An arginine in a loop of the target sits ringed by nanobody side chains, at a site that also includes a helix bearing two tyrosines. The target is a GyrI-like small molecule binding domain-containing protein from Bacillota, and the binder is a nanobody. Every structure and binding outcome here is computed, not measured.

Target sequence: MKVEWRKQEKEFYIASKKGALLEIPTYQYLLIAGQGDPNGEGFGQAVQALYSFSYGIKMGLKKRTLPEANDYTVFPLEGIWTTTNARAVTEVLDKNDLQYQIMIRQPDFVTAAYVAEIRQEKSGTPLIDQVQFTTLTDGLAYQMLHIGPYDEEAATFQKMEANLAEQGLKKRLLAGYHHREIYLSDPRRTAPEKMKTTLRLFVESQ

Starting nanobody: QVQLQESGGGLVQAGGSLRLSCAASGNTNDMTSEGWYRQAPGKEREFVAAIFWNDATLYADSVKGRFTISRDNAKNTVYLQMNSLKPEDTAVYYCASLSRDYWGQGTQVTVSS

Folding the sequences together gives this model.
């Protein structure tokens, strides 16, 4: 059976428009940290490294193991961001001050030993040595589907925060980061008003 | 429900060029990754090139520097520009949505020596 996150794990990845509270389990990720303008070359190189690595893993597993035992759809790109500073109410927001970790989840049957093997095969890819293989646990989280351009996310976050207050919940940091975004649309392909992004806040009881 | 239609294949002399097109129709809003595979007679289908989220790309070693994958958002179309073609590039080329597991019918490319 092929692991298909879009069908088998829909509620974790494709959030409702009204919002939902979820317990997110521990996942393993290929992850790279960065700073600065996400429209810059550094961010693009980081995305390139993650996809080269992730598809290297998928294709190499297929060659080395029984395909149906290890077949999967590569998971969507995700990022955790320092949104509080980036969402300051002033026009002095400098995208060069943004901090992020972008990542692609790896299925449970991907091992650290195998990741190390693929890293060697990809040694010529820029930034490949900065890609970490590690686990993160979002835990109790509240997520909502954002439809529209990224620069309209503030309105969605304000709605989410109001809903948390009504439920006796408050935001929590994950490793110093304020929220997760799961990118369901490609900004180079999908018109801005049709883009879909799952926004996830990490939460705890007040 | 997505349909993928390849075009642009044909017969070309070694050293020549072809551009393959893959037009997507149907519910394409959540497609994020597309690619090209090829299959020569008597061989398994092999990876050629892919384009991912934010135009990140990946190429098979055998085609790096000669082939370029790109896309046109307005036309919902992915392209494979094939330069410096060699007889070993002869195959049926298939377009695929890697995020949705959809495949086209294939287009024949034949490179004569």
């Amino acid at each position: 059976m092929k692991v298909e996150w879009r069908k088998q794990e829909k509620e974790f990845y494709i959030a409702s428009k009204k919002g939902a509270l979820l317990e997110i389990p521990t996942y393993q990720y290929l992850l790279i940290a960065g700073q600065g303008d996400p429209n810059g070359e550094g961010f693009g190189q980081a995305v390139q490294a993650l996809y080269s690595f992730s598809y290297g893993i998928k294709m190499g597993l297929k060659k080395r193991t029984l395909p149906e035992a290890n077949d999967y759809t590569v998971f969507p790109l995700e990022g955790i961001w320092t949104t509080t500073n980036a969402r300051a109410v002033t026009e002095v927001l400098d995208k060069n001050d943004l901090q992020y970790q972008i990542m692609i989840r790896q299925p449970d049957f991907v091992t650290a030993a195998y990741v190390a093997e693929i890293r060697q095969e990809k040694s010529g890819t820029p930034l490949i040595d900065q890609v970490q293989f590690t686990t993160l646990t979002d835990g109790l989280a509240y997520q909502m589907l954002h439809i529209g351009p990224y620069d309209e996310e503030a309105a969605t976050f304000q709605k989410m925060e109001a809903n948390l207050a009504e439920q006796g919940l408050k935001k929590r940091l994950l490793a110093g980061y304020h929220h997760r975004e799961i990118y369901l649309s490609d900004p180079r392909r999908t018109a801005p008003e049709k883009m879909k992004t799952t926004l996830r806040l990490f939460v705890e009881s007040q | 429900q997505v349909q993928l239609q390849e075009s642009g294949g044909g017969l070309v002399q070694a050293g020549g060029s072809l551009r393959l097109s893959c037009a997507a129709s149907g519910n394409t809003n959540d497609m994020t990754s597309e690619g090209w595979y090829r299959q020569a007679p008597g061989k398994e289908r092999e990876f050629v090139a892919a384009i991912f989220w934010n135009d990140a790309t990946l190429y098979a070693d055998s085609v790096k520097g000669r082939f370029t994958i790109s896309r046109d958002n307005a036309k919902n179309t992915v392209y494979l520009q094939m330069n410096s073609l060699k007889p070993e590039d002869t195959a049926v080329y298939y377009c695929a949505s890697l995020s949705r597991d959809y495949w086209g019918q294939g287009t024949q490319v034949t490179v004569s020596s």

Numbering runs sequentially along each chain, not by an antibody scheme. The arginine is the target's R189, and the tyrosines are its Y51 and Y55. Each round makes substitutions in the template, the best nanobody so far.

## Round 1: D30N+T32S+F52Y+L58I

In CDR1, D30 forms a salt bridge with the target's R6, and T32 lies against target S185 and D186. In CDR2, F52 rests on target Y51 and Y55, and L58 on target S52. With the template as the baseline, these substitutions sharply lower predicted affinity. No reliable pose emerges, and none of them can be singled out.

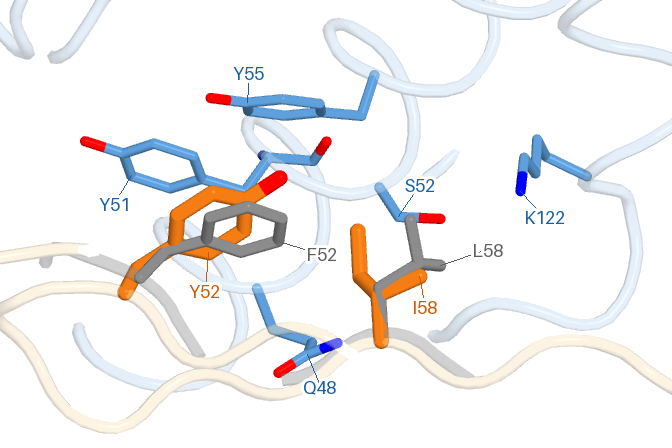
F52Y and L58I overlaid on the earlier pose near target Y51, S52 and Y55, with old side chains gray, new ones orange and target residues blue. Only one of the repeated predictions is pictured each time, with dashes for its possible hydrogen bonds; some don't hold up in repeat predictions, and the text doesn't count them.

## Round 2: D30V

D30 holds the target's R6 through both its charge and a backbone hydrogen bond. The predicted effect of D30V is strongly detrimental. The variant cannot be placed with confidence. Valine, like asparagine before it, removes the negative charge, so that charge probably matters.

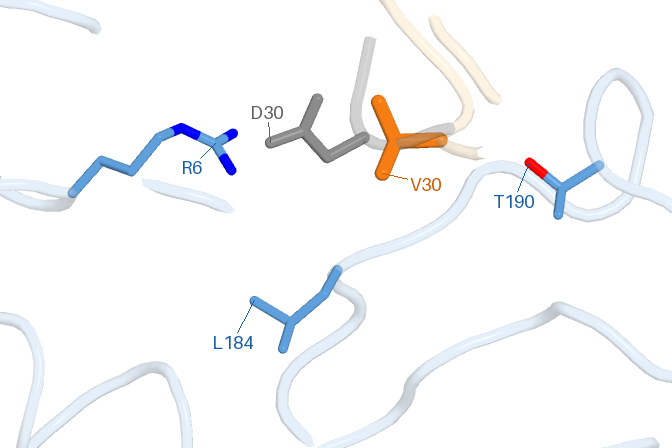
D30V overlaid on the earlier pose, with target R6, L184 and T190.

## Round 3: F52T+L98F

F52 and CDR3's L98 both lean on the target's Y55. Due to F52T+L98F, the modelled interaction is badly undermined. Without a dependable pose, the cause stays open.

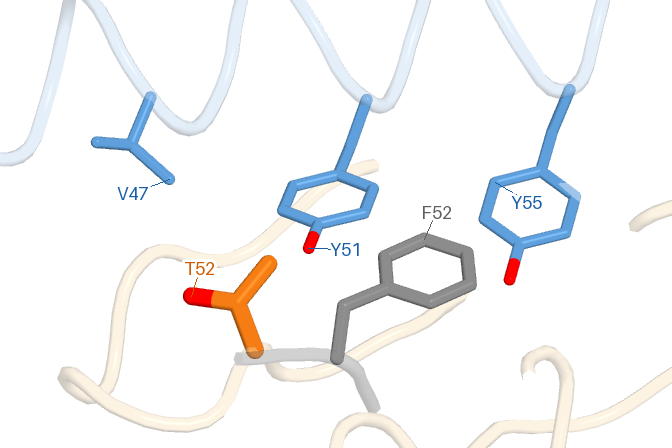
F52T with target V47, Y51 and Y55.

## Round 4: S33T+F52I+S99I+R100L

Beside F52's tyrosine contacts, S33 grazes target Y55, S99 grazes target R6 and T73, and R100 lies against R6 despite their like charges. Versus the template, this variant is predicted to be a much weaker binder. Its position on the target is uncertain, leaving no contacts to interpret.

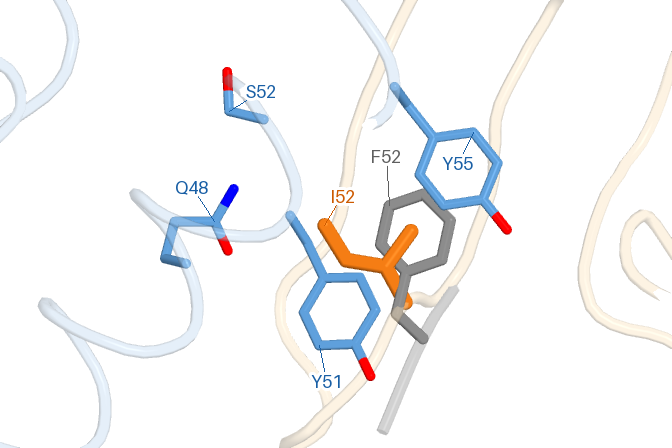
F52I overlaid on the earlier pose, with target Y51, S52 and Y55.

## Round 5: D55G+D101P

The nanobody's D55 pairs with target R188, though it sits near the acidic D186, and D101 pairs with target K2. D55G+D101P is predicted to be highly detrimental to binding. No convincing pose appears. Losing the salt bridges could be responsible, as could the effects of glycine and proline on loop shape.

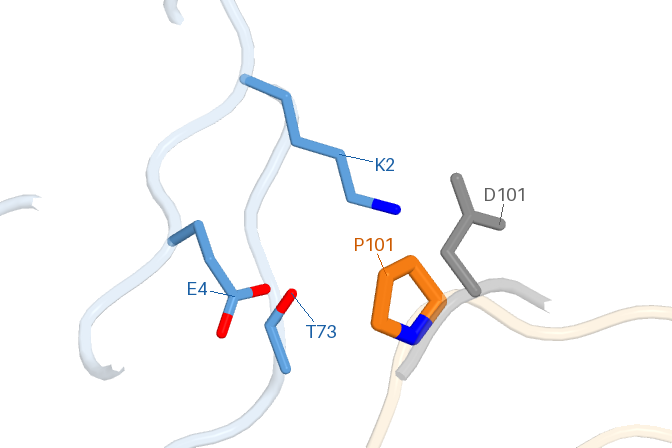
D101P with target K2, E4 and T73.

## Round 6: T32S+F52L+N54H+T57D

T32 touches the target loop and F52 the tyrosines. N54 hydrogen-bonds to target D186 and R188, and T57 makes a backbone hydrogen bond to target Q48. For predicted binding, the combination is very harmful. The complex is too uncertain to say why.

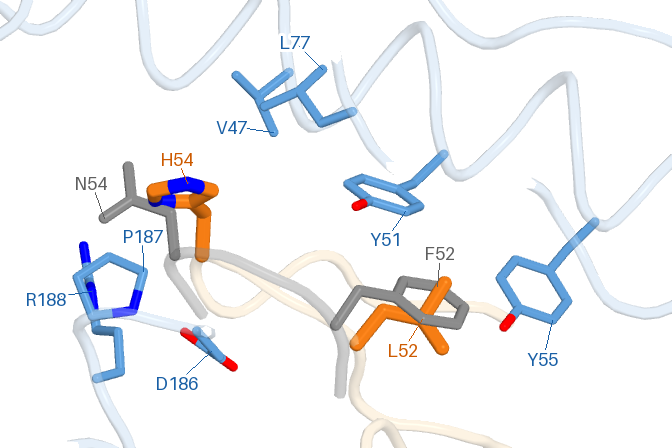
N54H and F52L with target Y51, Y55, D186 and R188.

## Round 7: S99D

S99 in CDR3 only brushes the target's R6 and T73. Against the template, S99D greatly raises predicted affinity. D99 makes a salt bridge and a backbone hydrogen bond with R6, so the gain likely comes from giving that arginine a charged partner. S99D joins the template.

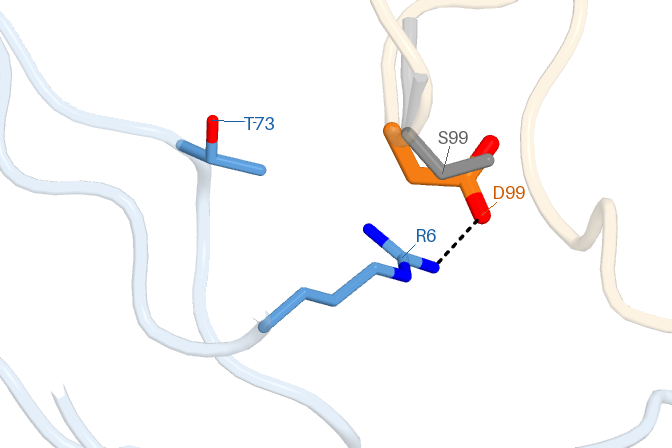
S99D with target R6 and T73.

## Round 8: E34Q+F52Q

E34 forms a salt bridge with the target's R189, while F52 covers the tyrosines. The computed effect of E34Q+F52Q is severely detrimental. No trustworthy pose results. The pair removes both a charge and an aromatic ring, and either could matter.

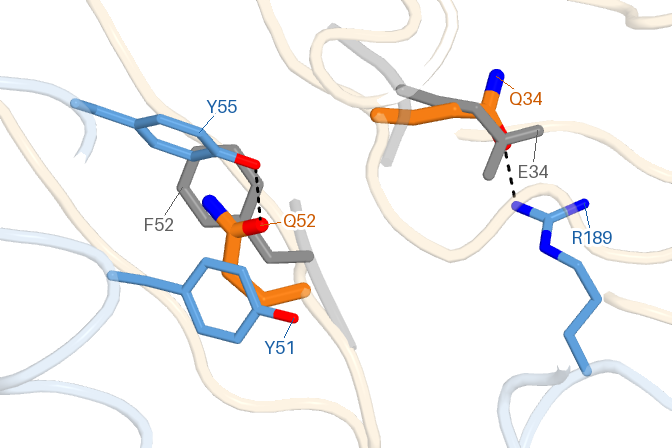
F52Q and E34Q with target Y51, Y55 and R189.

## Round 9: F52P+L98S

F52 and L98 provide nonpolar contact with the target's Y55. Due to F52P+L98S, the predicted interaction is heavily undermined. The variant finds no clear placement, perhaps because serine gives up packing or proline distorts CDR2.

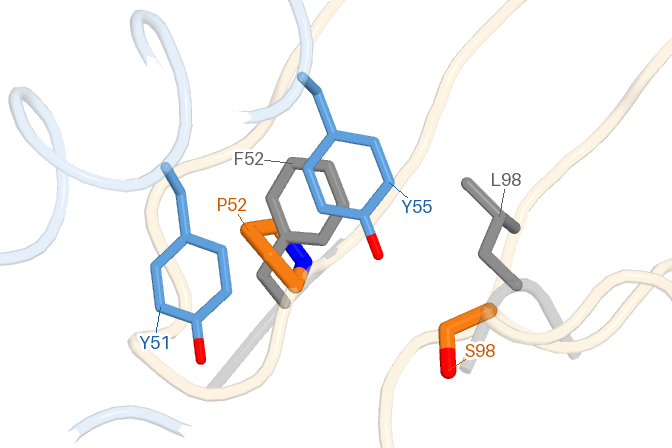
F52P and L98S overlaid on the earlier pose, with target Y51 and Y55.

## Round 10: N54L

N54 in CDR2 hydrogen-bonds to the target's D186 and R188. Versus the template, the N54L variant is predicted to be the stronger binder. L54 makes backbone hydrogen bonds to both and packs against target F43, P187 and R188. Leucine apparently adds hydrophobic contact while the backbone handles the polar work. N54L is carried forward.

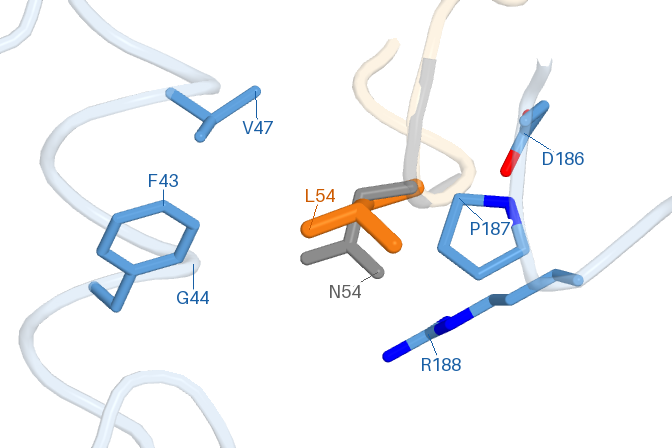
N54L with target F43, D186, P187 and R188.

## Round 11: R100E

R100 lies against the target's R6, positive beside positive. R100E is predicted to be detrimental to binding. E100 makes no lasting target contact. Arginine's packing may be worth more than the repulsion costs, or another acid may sit poorly between the nanobody's D99 and D101.

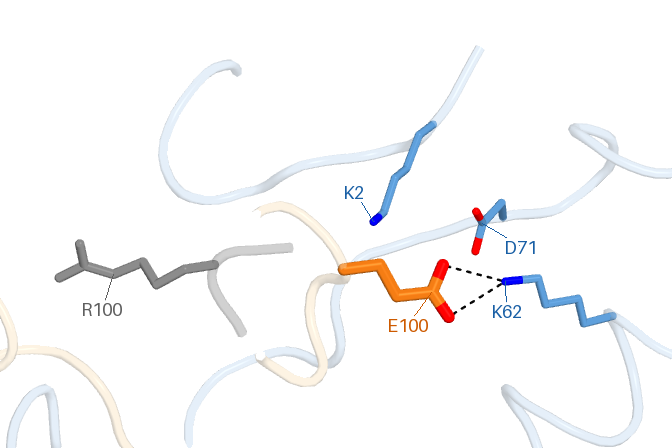
R100E with target K2, K62 and D71, the old binder overlaid on the new pose.

## Round 12: S33T+F52W

S33 barely reaches the target's Y51 and Y55, on which F52 rests. For modelled binding, S33T+F52W is very harmful. T33 packs on Y55 and W52 adds target S52, but the nanobody's W53 loses contact with target F43 and S185, and L54 loses its hydrogen bond to D186. The added bulk may push CDR2 out of place.

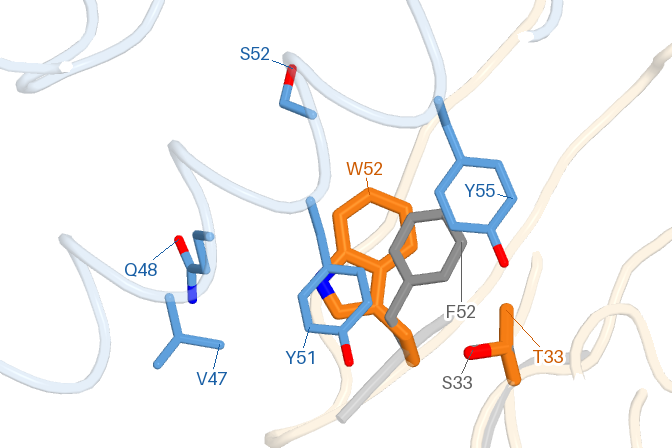
F52W and S33T with target Y51, S52 and Y55.

## Round 13: T32I+W53F

T32 lies against target S185 and D186. W53 nestles among target F43, V47, Y51, L77, Y183, D186 and P187, and hydrogen-bonds to the S185 backbone. With the template as the baseline, T32I+W53F raises predicted affinity. I32 also reaches target L184, while F53 keeps the packing except with F43 and gives up the hydrogen bond. The extra nonpolar contact may explain the gain, though the substitutions are not tested separately. Both enter the template.

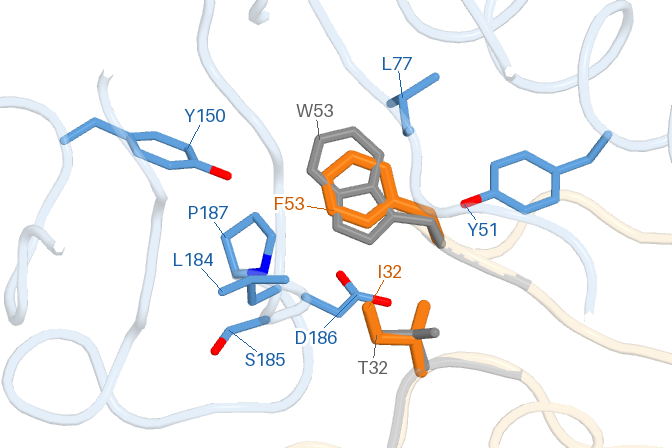
W53F and T32I with target Y51, L77, L184 and P187.

## Round 14: N29D+F52A

N29 makes a backbone hydrogen bond to target T190, and F52 still touches both tyrosines. The predicted effect of N29D+F52A is roughly neutral. D29 adds a salt bridge with target K194. A52 touches only Y51, and the nanobody's L58 now reaches Y55. The ring at 52 seems dispensable here, though gains and losses may cancel. The template stays unchanged.

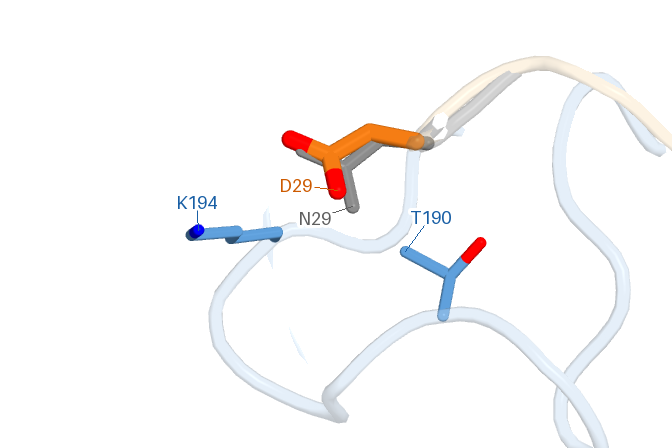
N29D with target T190 and K194.

## Round 15: F52Y

F52 packs against the target's Y51 and Y55. Due to F52Y, the modelled interaction is greatly undermined. Y52 touches the same residues, so the contacts do not explain the drop. There may be no room or partner for its hydroxyl.

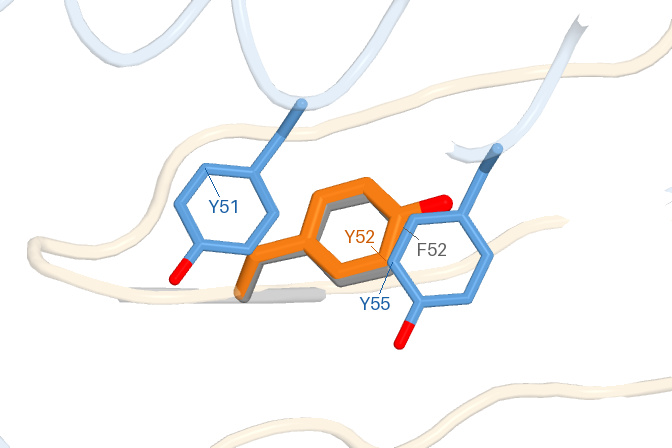
F52Y with target Y51 and Y55.

## Round 16: I32L+S33E+F52A+L58I

I32 lies along target L184, S185 and D186, S33 skims the tyrosines that F52 covers, and L58 touches target S52. Versus the template, this variant is predicted to bind more strongly.

L32 keeps the loop contacts, E33 hydrogen-bonds to Y55, A52 touches Y51, and I58 packs on both tyrosines. The nanobody's framework F47 also reaches Y55, and its D30 gains target K196. A small residue at 52 may let its neighbors close around the helix, but no substitution can take sole credit. All four are carried forward.

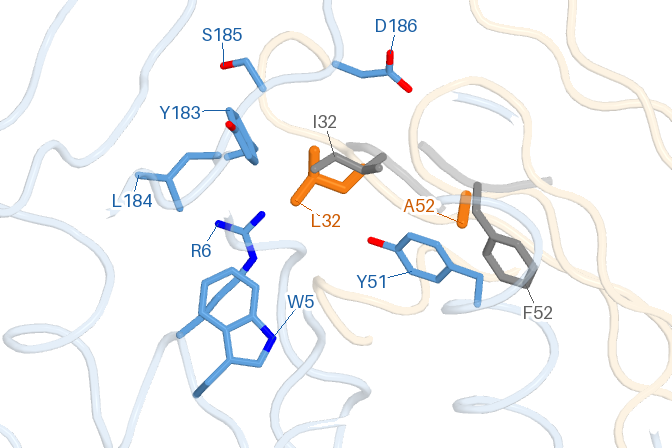
I32L and F52A with target Y51, L184, S185 and D186.

## Round 17: A52W+A56Q

A52 touches the target's Y51, and A56 touches its Q48 and Y51. A52W+A56Q is predicted to be strongly detrimental to binding. W52 adds target Y55 and V74, and Q56 adds target V47 and a hydrogen bond to the Q48 backbone. However, the nanobody's L54 lets go of R188 and its D30 stops packing on K196. As in round 12, bulk against the helix seems to cost contacts with the target loop.

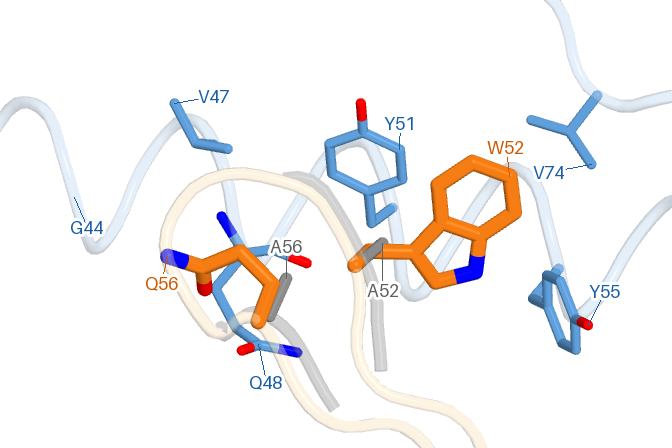
A56Q and A52W with target V47, Q48, Y51, Y55 and V74.

## Round 18: M31Y+F53T+L54D+D55Y

M31 makes a backbone hydrogen bond to target R189, and F53 fills the pocket around target Y51, L77 and Y183. L54 packs on target F43, P187 and R188, and D55 pairs with R188. For predicted binding, these substitutions are very harmful.

The nanobody's Y31 meets target Y51 and S185, and its new Y55 meets target Q48. T53 loses most of the pocket, and D54 sits near the like-charged D186. Lost hydrophobic packing and poorer charge matching probably both contribute.

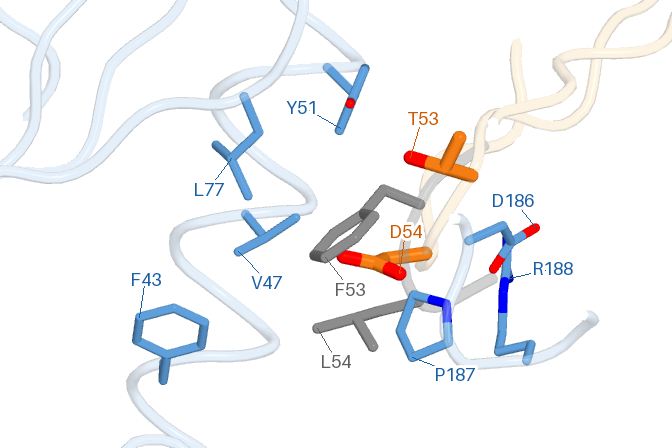
F53T and L54D with target F43, Y51, L77, D186 and R188.

## What this target wants

The best design comes from round 16 and is predicted to bind far better than the start, with a confidently modelled interface. It carries T32L, S33E, F52A, W53F, N54L, L58I and S99D.

Final nanobody: QVQLQESGGGLVQAGGSLRLSCAASGNTNDMLEEGWYRQAPGKEREFVAAIAFLDATIYADSVKGRFTISRDNAKNTVYLQMNSLKPEDTAVYYCASLDRDYWGQGTQVTVSS

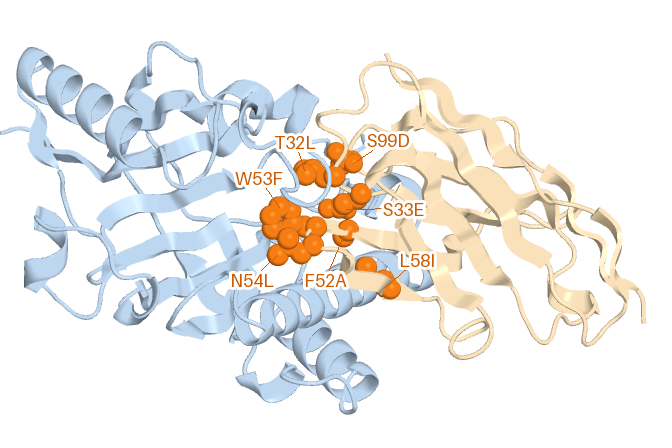
The final complex, with the target pale blue, the binder pale orange and side chains that differ from the start as orange spheres.

The predictions favor acidic side chains facing the target's basic ones. The clearest case is D99 against target R6. The design also keeps D30, now paired with target K196, along with E34 against R189, D55 against R188 and D101 against K2, although the last three are only changed alongside other positions.

They also favor a hydrophobic center: phenylalanine at 53 in the pocket of target Y51, L77 and Y183, leucine at 54 against F43 and P187, and leucine or isoleucine at 32 beside L184. At the target's tyrosines, the preferred arrangement is a small A52 surrounded by the nanobody's E33, F47, I58 and L98.

The predictions argue against tyrosine or tryptophan at 52, removing the acid at 30, reversing the charge at 100, and making 53 and 54 polar together. New contacts with the helix appear to be a poor trade when they loosen the hold on the target loop from S185 to R189.